Mutating a nanobody against a Corynebacterium lipoyl-binding domain

The surface this nanobody covered is a patch of strands and loops on a lipoyl-binding domain-containing protein from Corynebacterium. It mixes aspartates and arginines with a few hydrophobic side chains and glycine-containing loops. All structures and binding effects described here came from computational models, and none is an experimental result.

Target sequence: MIGPLNVYDSRTSDLTVCAGGSSRPGAVRVTLPFMDIFAPFAGHVRFEASDGQTVTTGDRLAVVEAVKVEAVVAAPGPGVVQRGSVEDFSRVDGGDLILRLTALPEPGQ

Starting nanobody: QVQLVESGGGLVQAEGSLRLSCLVSGDSFSKYAMGWYRQAPGKQREFVARIARFGRTKYADSVRGRFTISKDNSKKTLYLQMGSLQPEDTAVYYCRLDSLDGYWGQGTQVTVSS

Predicted complex (target, then binder):
Amino acid sequence: MIGPLNVYDSRTSDLTVCAGGSSRPGAVRVTLPFMDIFAPFAGHVRFEASDGQTVTTGDRLAVVEAVKVEAVVAAPGPGVVQRGSVEDFSRVDGGDLILRLTALPEPGQ
Amino acid sequence: QVQLVESGGGLVQAEGSLRLSCLVSGDSFSKYAMGWYRQAPGKQREFVARIARFGRTKYADSVRGRFTISKDNSKKTLYLQMGSLQPEDTAVYYCRLDSLDGYWGQGTQVTVSS
């Protein structure tokens, strides 16, 4: 049976930054959207994006290889790559988290 | 924020059984793989069992056949059924949610007496 495999999930993370240049100093909480990127099936992962790399929609992030099948995992949207603990050429199961894309803060707002 | 709270630890005689529970707060349950780890005094934390997001399980060799990991999505709870317990299973048991940020529970003590 083949069911849908979610290869990403959007969430937010909280950041605390200090506001500067005003008579009211204080911390400003900034929430950045992120997308978790999951392996589509069991196999060996080969990363094509580096930690800290900026990507746009469609950029290749990784390849997951099984015996006679491979899948390119492409960026579903723009962001900055965060590599986790999964190493190149390591084995993963379907649905395992392999990396995250975090949006950059919007300038000027 | 995600919080993980373990329960079900205690003192048990050898060959006994315990079931550990890990209640996950928030809406992250089922989105990531989850697992159990343990740490005995003077040892490094070691892998015990893992259940992948879609249900595949893995076990450390030392517990295979004796322990069973499972989850109940409606209760947002991860379980570890431990059978045929031996004194070397004595440790603090931790649950973990395998997100990039990594969330750990506080741990629950399991003590197996002779």

Residues are numbered sequentially along each chain, without an antibody numbering scheme. At the start, the binder's CDR1 faced target D9, R11, D36 and F38. CDR2 reached F38 and the loop from D93 to D96, while CDR3 rested on Q82, G84, L97 and R100. Each mutant was made from the running best and compared with it. Mutations always refer to the binder.

Y32L+D98G ranked far lower than the starting design and could not be placed reliably on the target. In CDR1, Y32 had hydrogen bonded to target D36 and leaned on F38, whereas D98 in CDR3 only grazed target L97. Losing the tyrosine's ring and hydroxyl is a plausible cause, though the glycine may also have loosened CDR3.

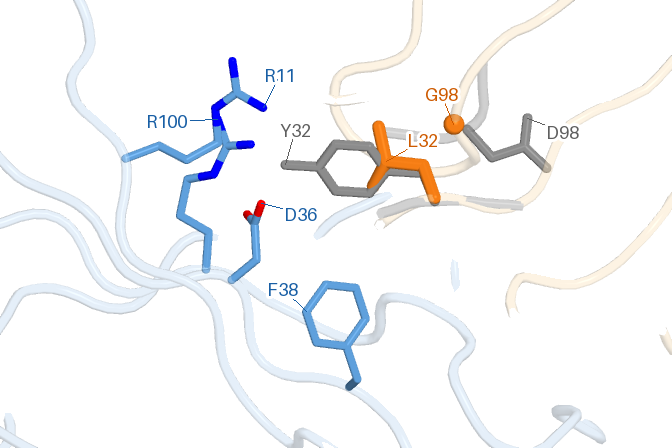
Y32L+D98G overlaid on the earlier pose near target D36 and F38, with old side chains gray, new ones orange and target residues blue. The close-ups each come from a single predicted structure, whose polar contacts are dashed; some don't hold up in repeat predictions, and the text doesn't count them.

R56W+L100D was predicted to weaken binding greatly, again leaving the pose uncertain. R56 in CDR2 had formed a salt bridge with target D93, and L100 in CDR3 had nestled among target Q82, G84, L97 and R100. Tryptophan cannot supply the charge, and aspartate is costly to bury, so either could have been responsible.

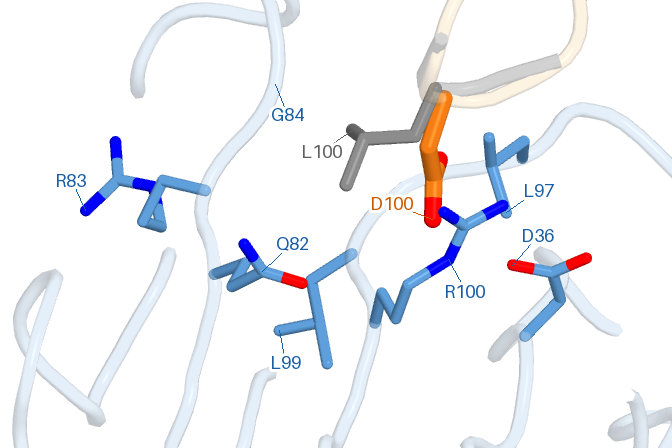
L100D overlaid on the earlier pose, beside target Q82, G84, L97 and R100.

F54N alone ranked much lower. This CDR2 phenylalanine had lain against target G94 and G95, and with asparagine no dependable pose emerged. Glycines leave backbone exposed for a flat ring to cover, which the starting design apparently relied on.

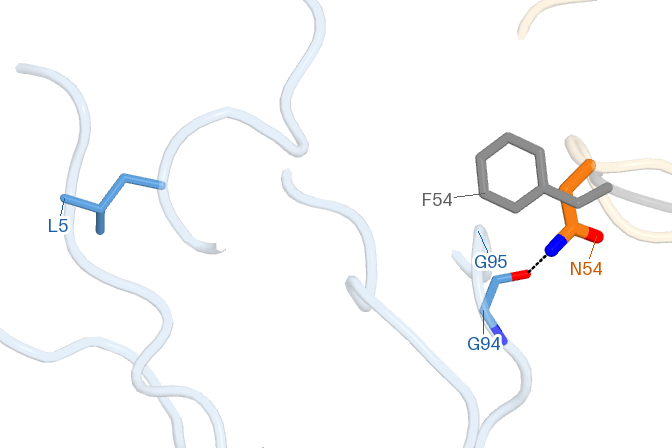
F54N next to target G94 and G95.

With Y32F+F54D, predicted binding fell sharply and the placement was unclear. Position 32 kept its ring but lost the hydroxyl that bonded to target D36, while position 54 traded the ring over the target glycines for a charge. Since replacing F54 had already been damaging alone, this says little about the hydroxyl.

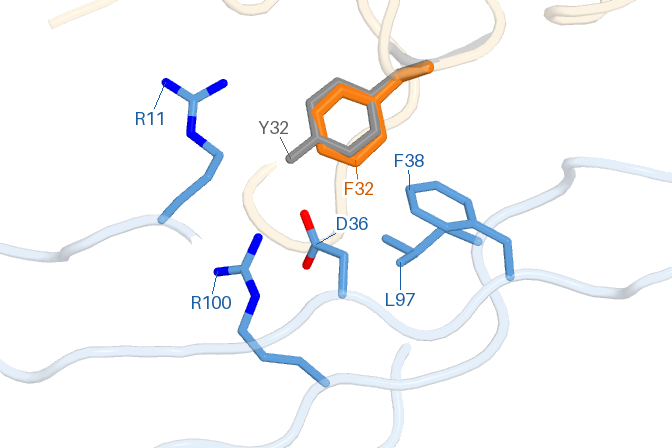
Y32F overlaid on the earlier pose, near target D36 and F38.

F54W+K58N also ranked far lower, without a trustworthy pose. Tryptophan put a larger ring where F54 had met target G94 and G95, and asparagine removed the charge that paired K58, also in CDR2, with target D93. Poor fit and the missing charge are both possible explanations.

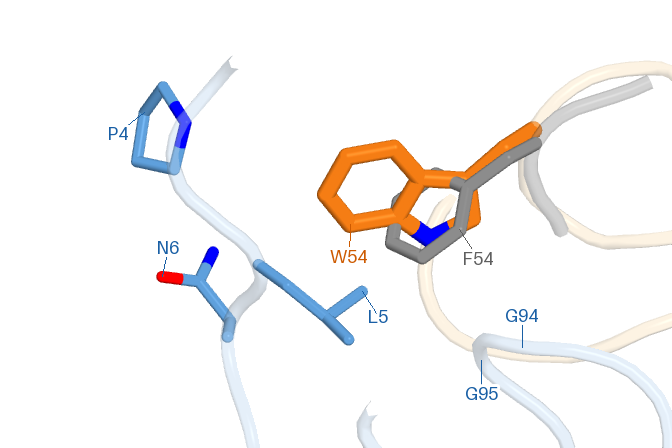
F54W overlaid on the earlier pose, by target G94 and G95.

R53H+F54T was predicted to weaken binding by a wide margin, and its position on the target was unresolved. The long side chain of R53 had rested on target F38. Both of these CDR2 replacements were smaller and probably covered less of F38 and the glycine loop.

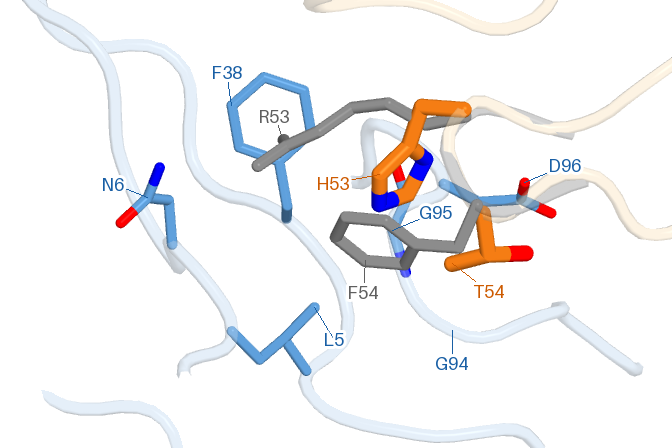
R53H+F54T overlaid on the earlier pose, facing target F38, G94 and G95.

K58R+D101Y ranked higher and became the running best. R58 kept the salt bridge to target D93, although it sat near the like charge of target R91. In CDR3, D101 had made no lasting contact, but Y101 lay against target G84. Binder R96 and the backbone of L100 also gained hydrogen bonds to target S85. The added CDR3 contacts may explain the gain, but neither mutation was tested alone.

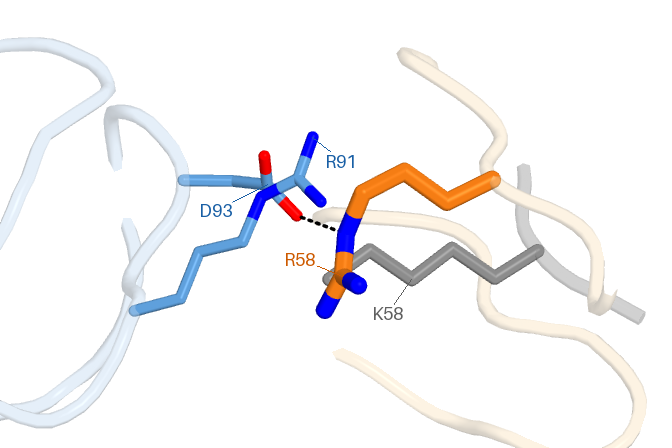
K58R with target R91 and D93.

G102F was predicted to strengthen binding and was carried forward. Where the CDR3 glycine had offered no stable contact, phenylalanine covered target S85 and V86 and hydrogen bonded to S85 through its backbone. Binder L100 now reached target R83 too. The new coverage seemingly outweighed the loss of the recently gained S85 hydrogen bonds and of the contact between binder F54 and target G95.

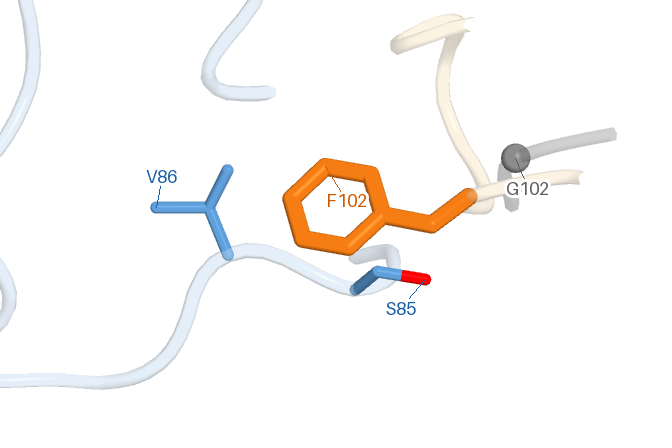
G102F beside target S85 and V86.

A33K+R53Y ranked far below the running best. A33 in CDR1 had only brushed target D96, and lysine formed salt bridges with both D93 and D96. But the pose moved, and binder R50 and R58 lost their own bridges to those aspartates. Y53 kept neither the arginine's contact with target F38 nor its hydrogen bond to the G95 backbone, and binder Y32 lost a hydrogen bond to target R100. The lysine may simply have competed for partners already taken.

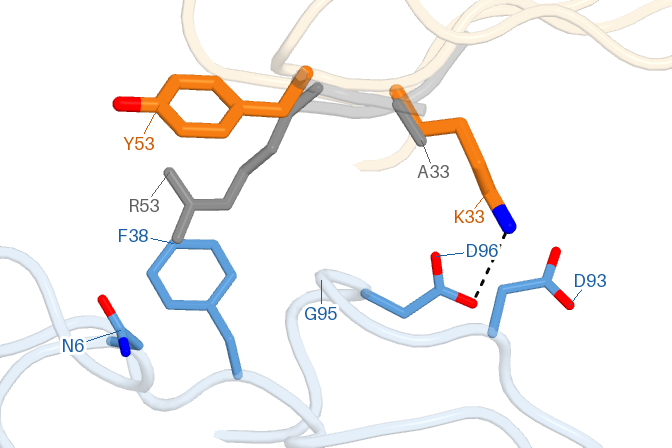
A33K+R53Y among target F38, D93, G95 and D96.

For A33H, the prediction was much weaker binding. Histidine hydrogen bonded to target D96 and the backbone of G94 and G95, far more than alanine had done. Yet the binder shifted, breaking the hydrogen bonds from Y32 to target D36 and R100, and from R53 to target G95. Position 33 appears to have little room, so new contacts there came at the expense of others.

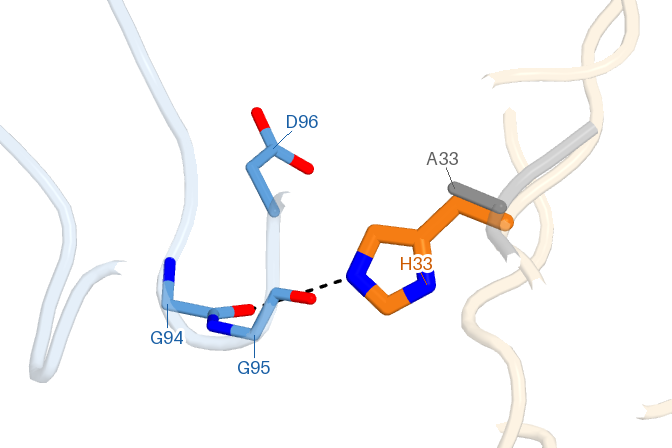
A33H against target G94, G95 and D96.

K31R+A52G ranked higher, and both mutations joined the running best. By this stage K31 in CDR1 was only skimming target F38. In a shifted pose, R31 formed salt bridges with target D9 and D36 and lay against R11 despite their shared charge. In CDR2, A52 had grazed target G94, and glycine made no lasting contact. Arginine's broad charged tip suits a pair of aspartates, though removing the alanine's methyl could have helped the binder settle.

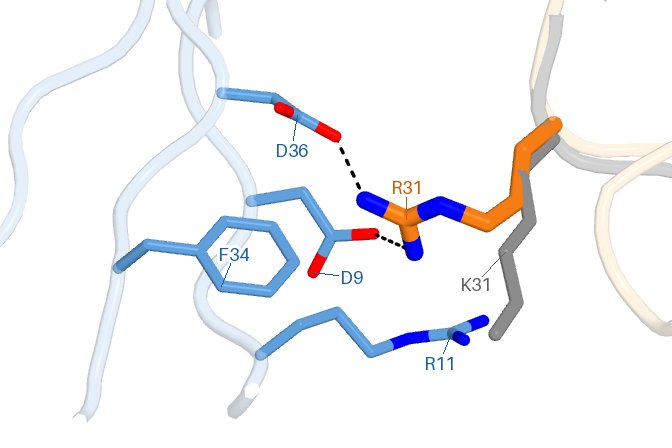
K31R with target D9, R11 and D36.

F29V+L100F was predicted to weaken binding. Neither residue at CDR1 position 29 held a contact with the target. F100 kept the leucine's backbone hydrogen bond to target S85, by then restored, but lost its contacts with target L97 and L99. Binder Y32 also left target F38, while binder D27 gained a salt bridge to target R11. A flat ring may fit this hydrophobic spot less well than branched leucine, or valine may have altered CDR1.

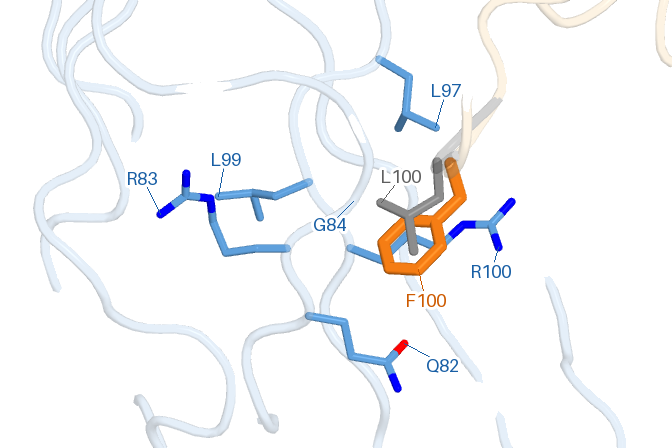
L100F among target Q82, R83, G84, L97, L99 and R100.

Y32M+F102M ranked much lower. Y32 had been hydrogen bonding to target D36 and R100 while touching F38 and L97, and methionine retained only L97. M102 held on to target S85 but not V86. Binder R31 also lost its bridge to target D36, and binder R58 came away from target R91. Flexible chains seemed poor substitutes for the rings, although the cost cannot be divided between them.

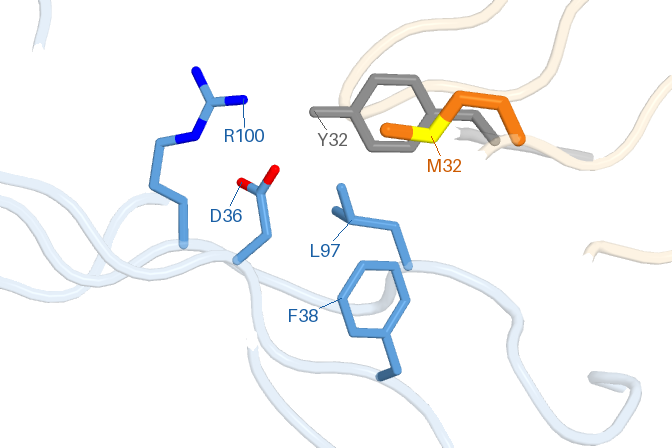
Y32M near target D36, F38, L97 and R100.

Y101F left predicted binding essentially unchanged, so the tyrosine stayed. Both rings sat against target G84, suggesting that the hydroxyl added little here.

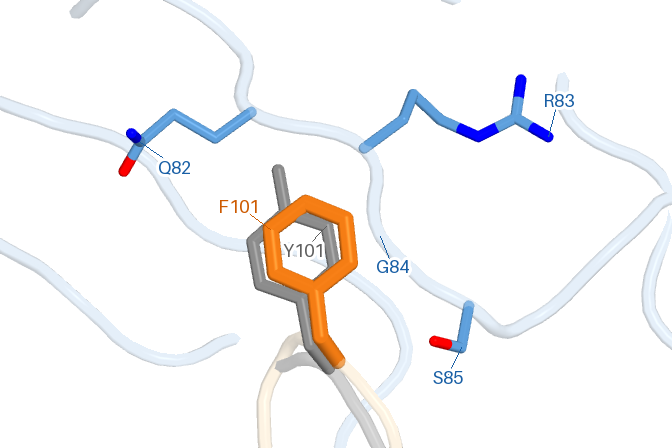
Y101F beside target G84 and its neighbors Q82, R83 and S85.

F102L ranked lower. Leucine made only glancing contact with target S85, giving up V86 and the backbone hydrogen bond. Binder L100 gained a backbone hydrogen bond to S85, while binder R58 lost touch with target R91. This single mutation suggests that being hydrophobic was not enough at position 102, and that the ring's breadth mattered.

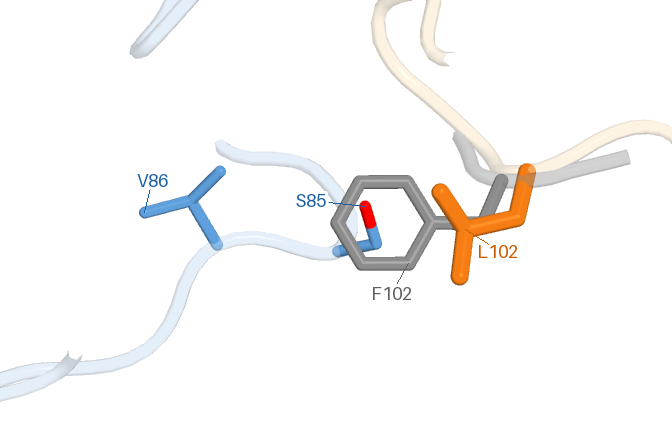
F102L next to target S85 and V86.

Y32R+F102R brought a large predicted weakening of binding. R32 made a salt bridge with target D36, but sat close to the positive target R100 and lacked the tyrosine's contacts with F38 and L97. Binder R31 lost its own D36 bridge, perhaps through competition, and binder R58 no longer touched target R91. R102, like methionine, kept target S85 and missed V86.

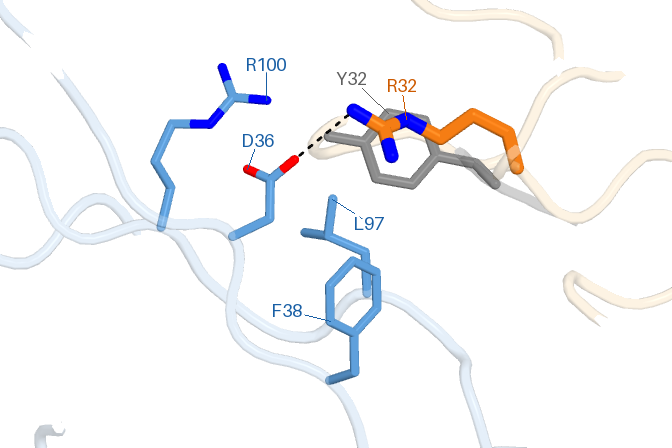
Y32R near target D36, F38, L97 and R100, with the earlier binder overlaid on the new pose.

R58K+L100F ranked far lower. Lysine still paired with target D93 and remained near the charge of R91, but no longer rested against that side chain as arginine had. F100 again missed target L97 and L99. Both mutants containing L100F shared that loss, which points toward leucine, though the modest contact changes do not fully explain so large a drop.

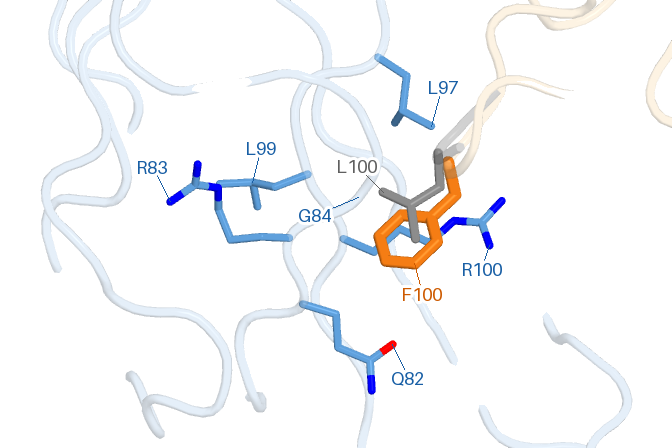
L100F with target L97, L99, R100 and the stretch from Q82 to G84.

Y32V+A33V was predicted to weaken binding severely. Neither valine kept a stable contact, so the tyrosine's links to target D36, F38, L97 and R100 vanished. The pose moved, separating binder R31 from target D36, R58 from target R91, and L100 from target R83. Valine was plausibly too short at 32, too bulky at 33, or both.

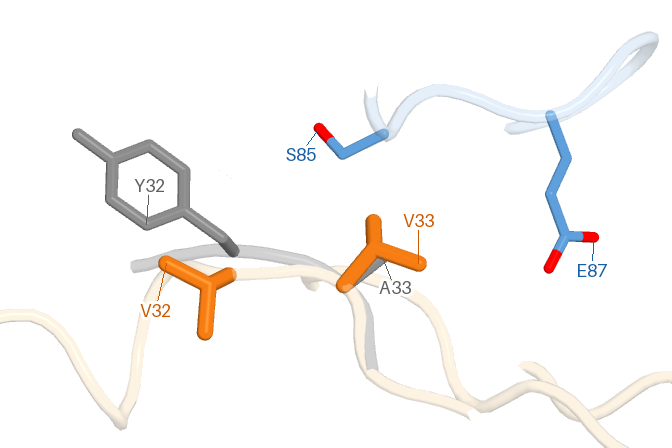
Y32V+A33V near target S85 and E87, with the earlier binder overlaid on the new pose.

S99F+L100S ranked far lower and yielded no reliable pose. In CDR3, S99 had just brushed target L97 and R100, while L100 had filled the space between them and the target's Q82 to G84 stretch. Serine would leave much of that space empty, and the neighboring phenylalanine may have added crowding.

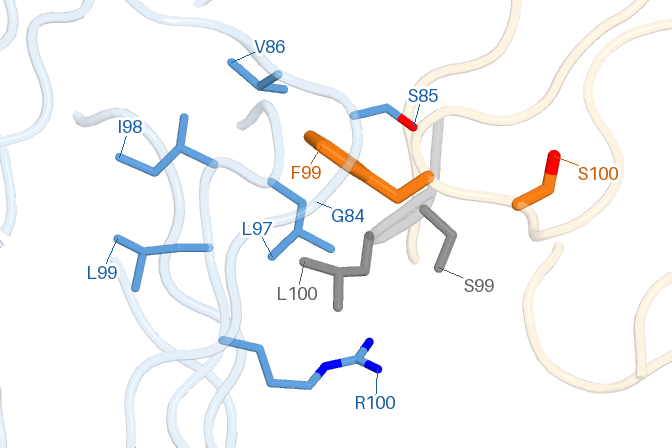
S99F+L100S overlaid on the earlier pose, near target G84, L97, L99 and R100.

The best design overall carried K31R+A52G+K58R+D101Y+G102F. It ranked far higher than the start, and its interface was predicted with confidence.

Final nanobody: QVQLVESGGGLVQAEGSLRLSCLVSGDSFSRYAMGWYRQAPGKQREFVARIGRFGRTRYADSVRGRFTISKDNSKKTLYLQMGSLQPEDTAVYYCRLDSLYFYWGQGTQVTVSS

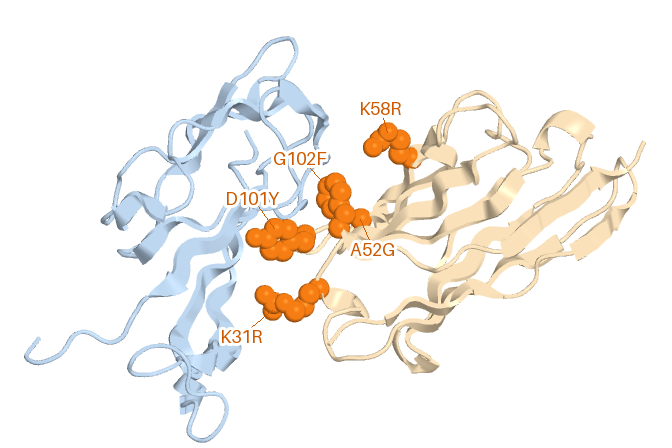
The final complex, with the target pale blue, the binder pale orange and the side chains that differ from the start as orange spheres.

For this target, the predictions favor positive charge opposite the aspartates and hydrophobic coverage of the loop from R83 to V86. Binder R31 served target D9 and D36, binder R50 and R58 served the D93 and D96 pair, and binder R53 rested on target F38 and G95. Tyrosine at binder position 32 combined a ring for target F38 and L97 with hydrogen bonds to D36 and R100. Every mutant replacing it ranked far lower, though each carried a second mutation. In CDR3, the models favor leucine at 100 to reach target L97 and L99, either tyrosine or phenylalanine at 101 over G84, and phenylalanine at 102 across S85 and V86.

The predictions argue against enlarging binder A33, placing small polar residues at 100, or adding charges that compete for aspartates already paired. They also counsel keeping binder F54, whose replacement was costly in the starting design, although it was not among the main contacts at the end. Above all, a new salt bridge or hydrogen bond was no guarantee of a higher rank when existing contacts were lost along with it.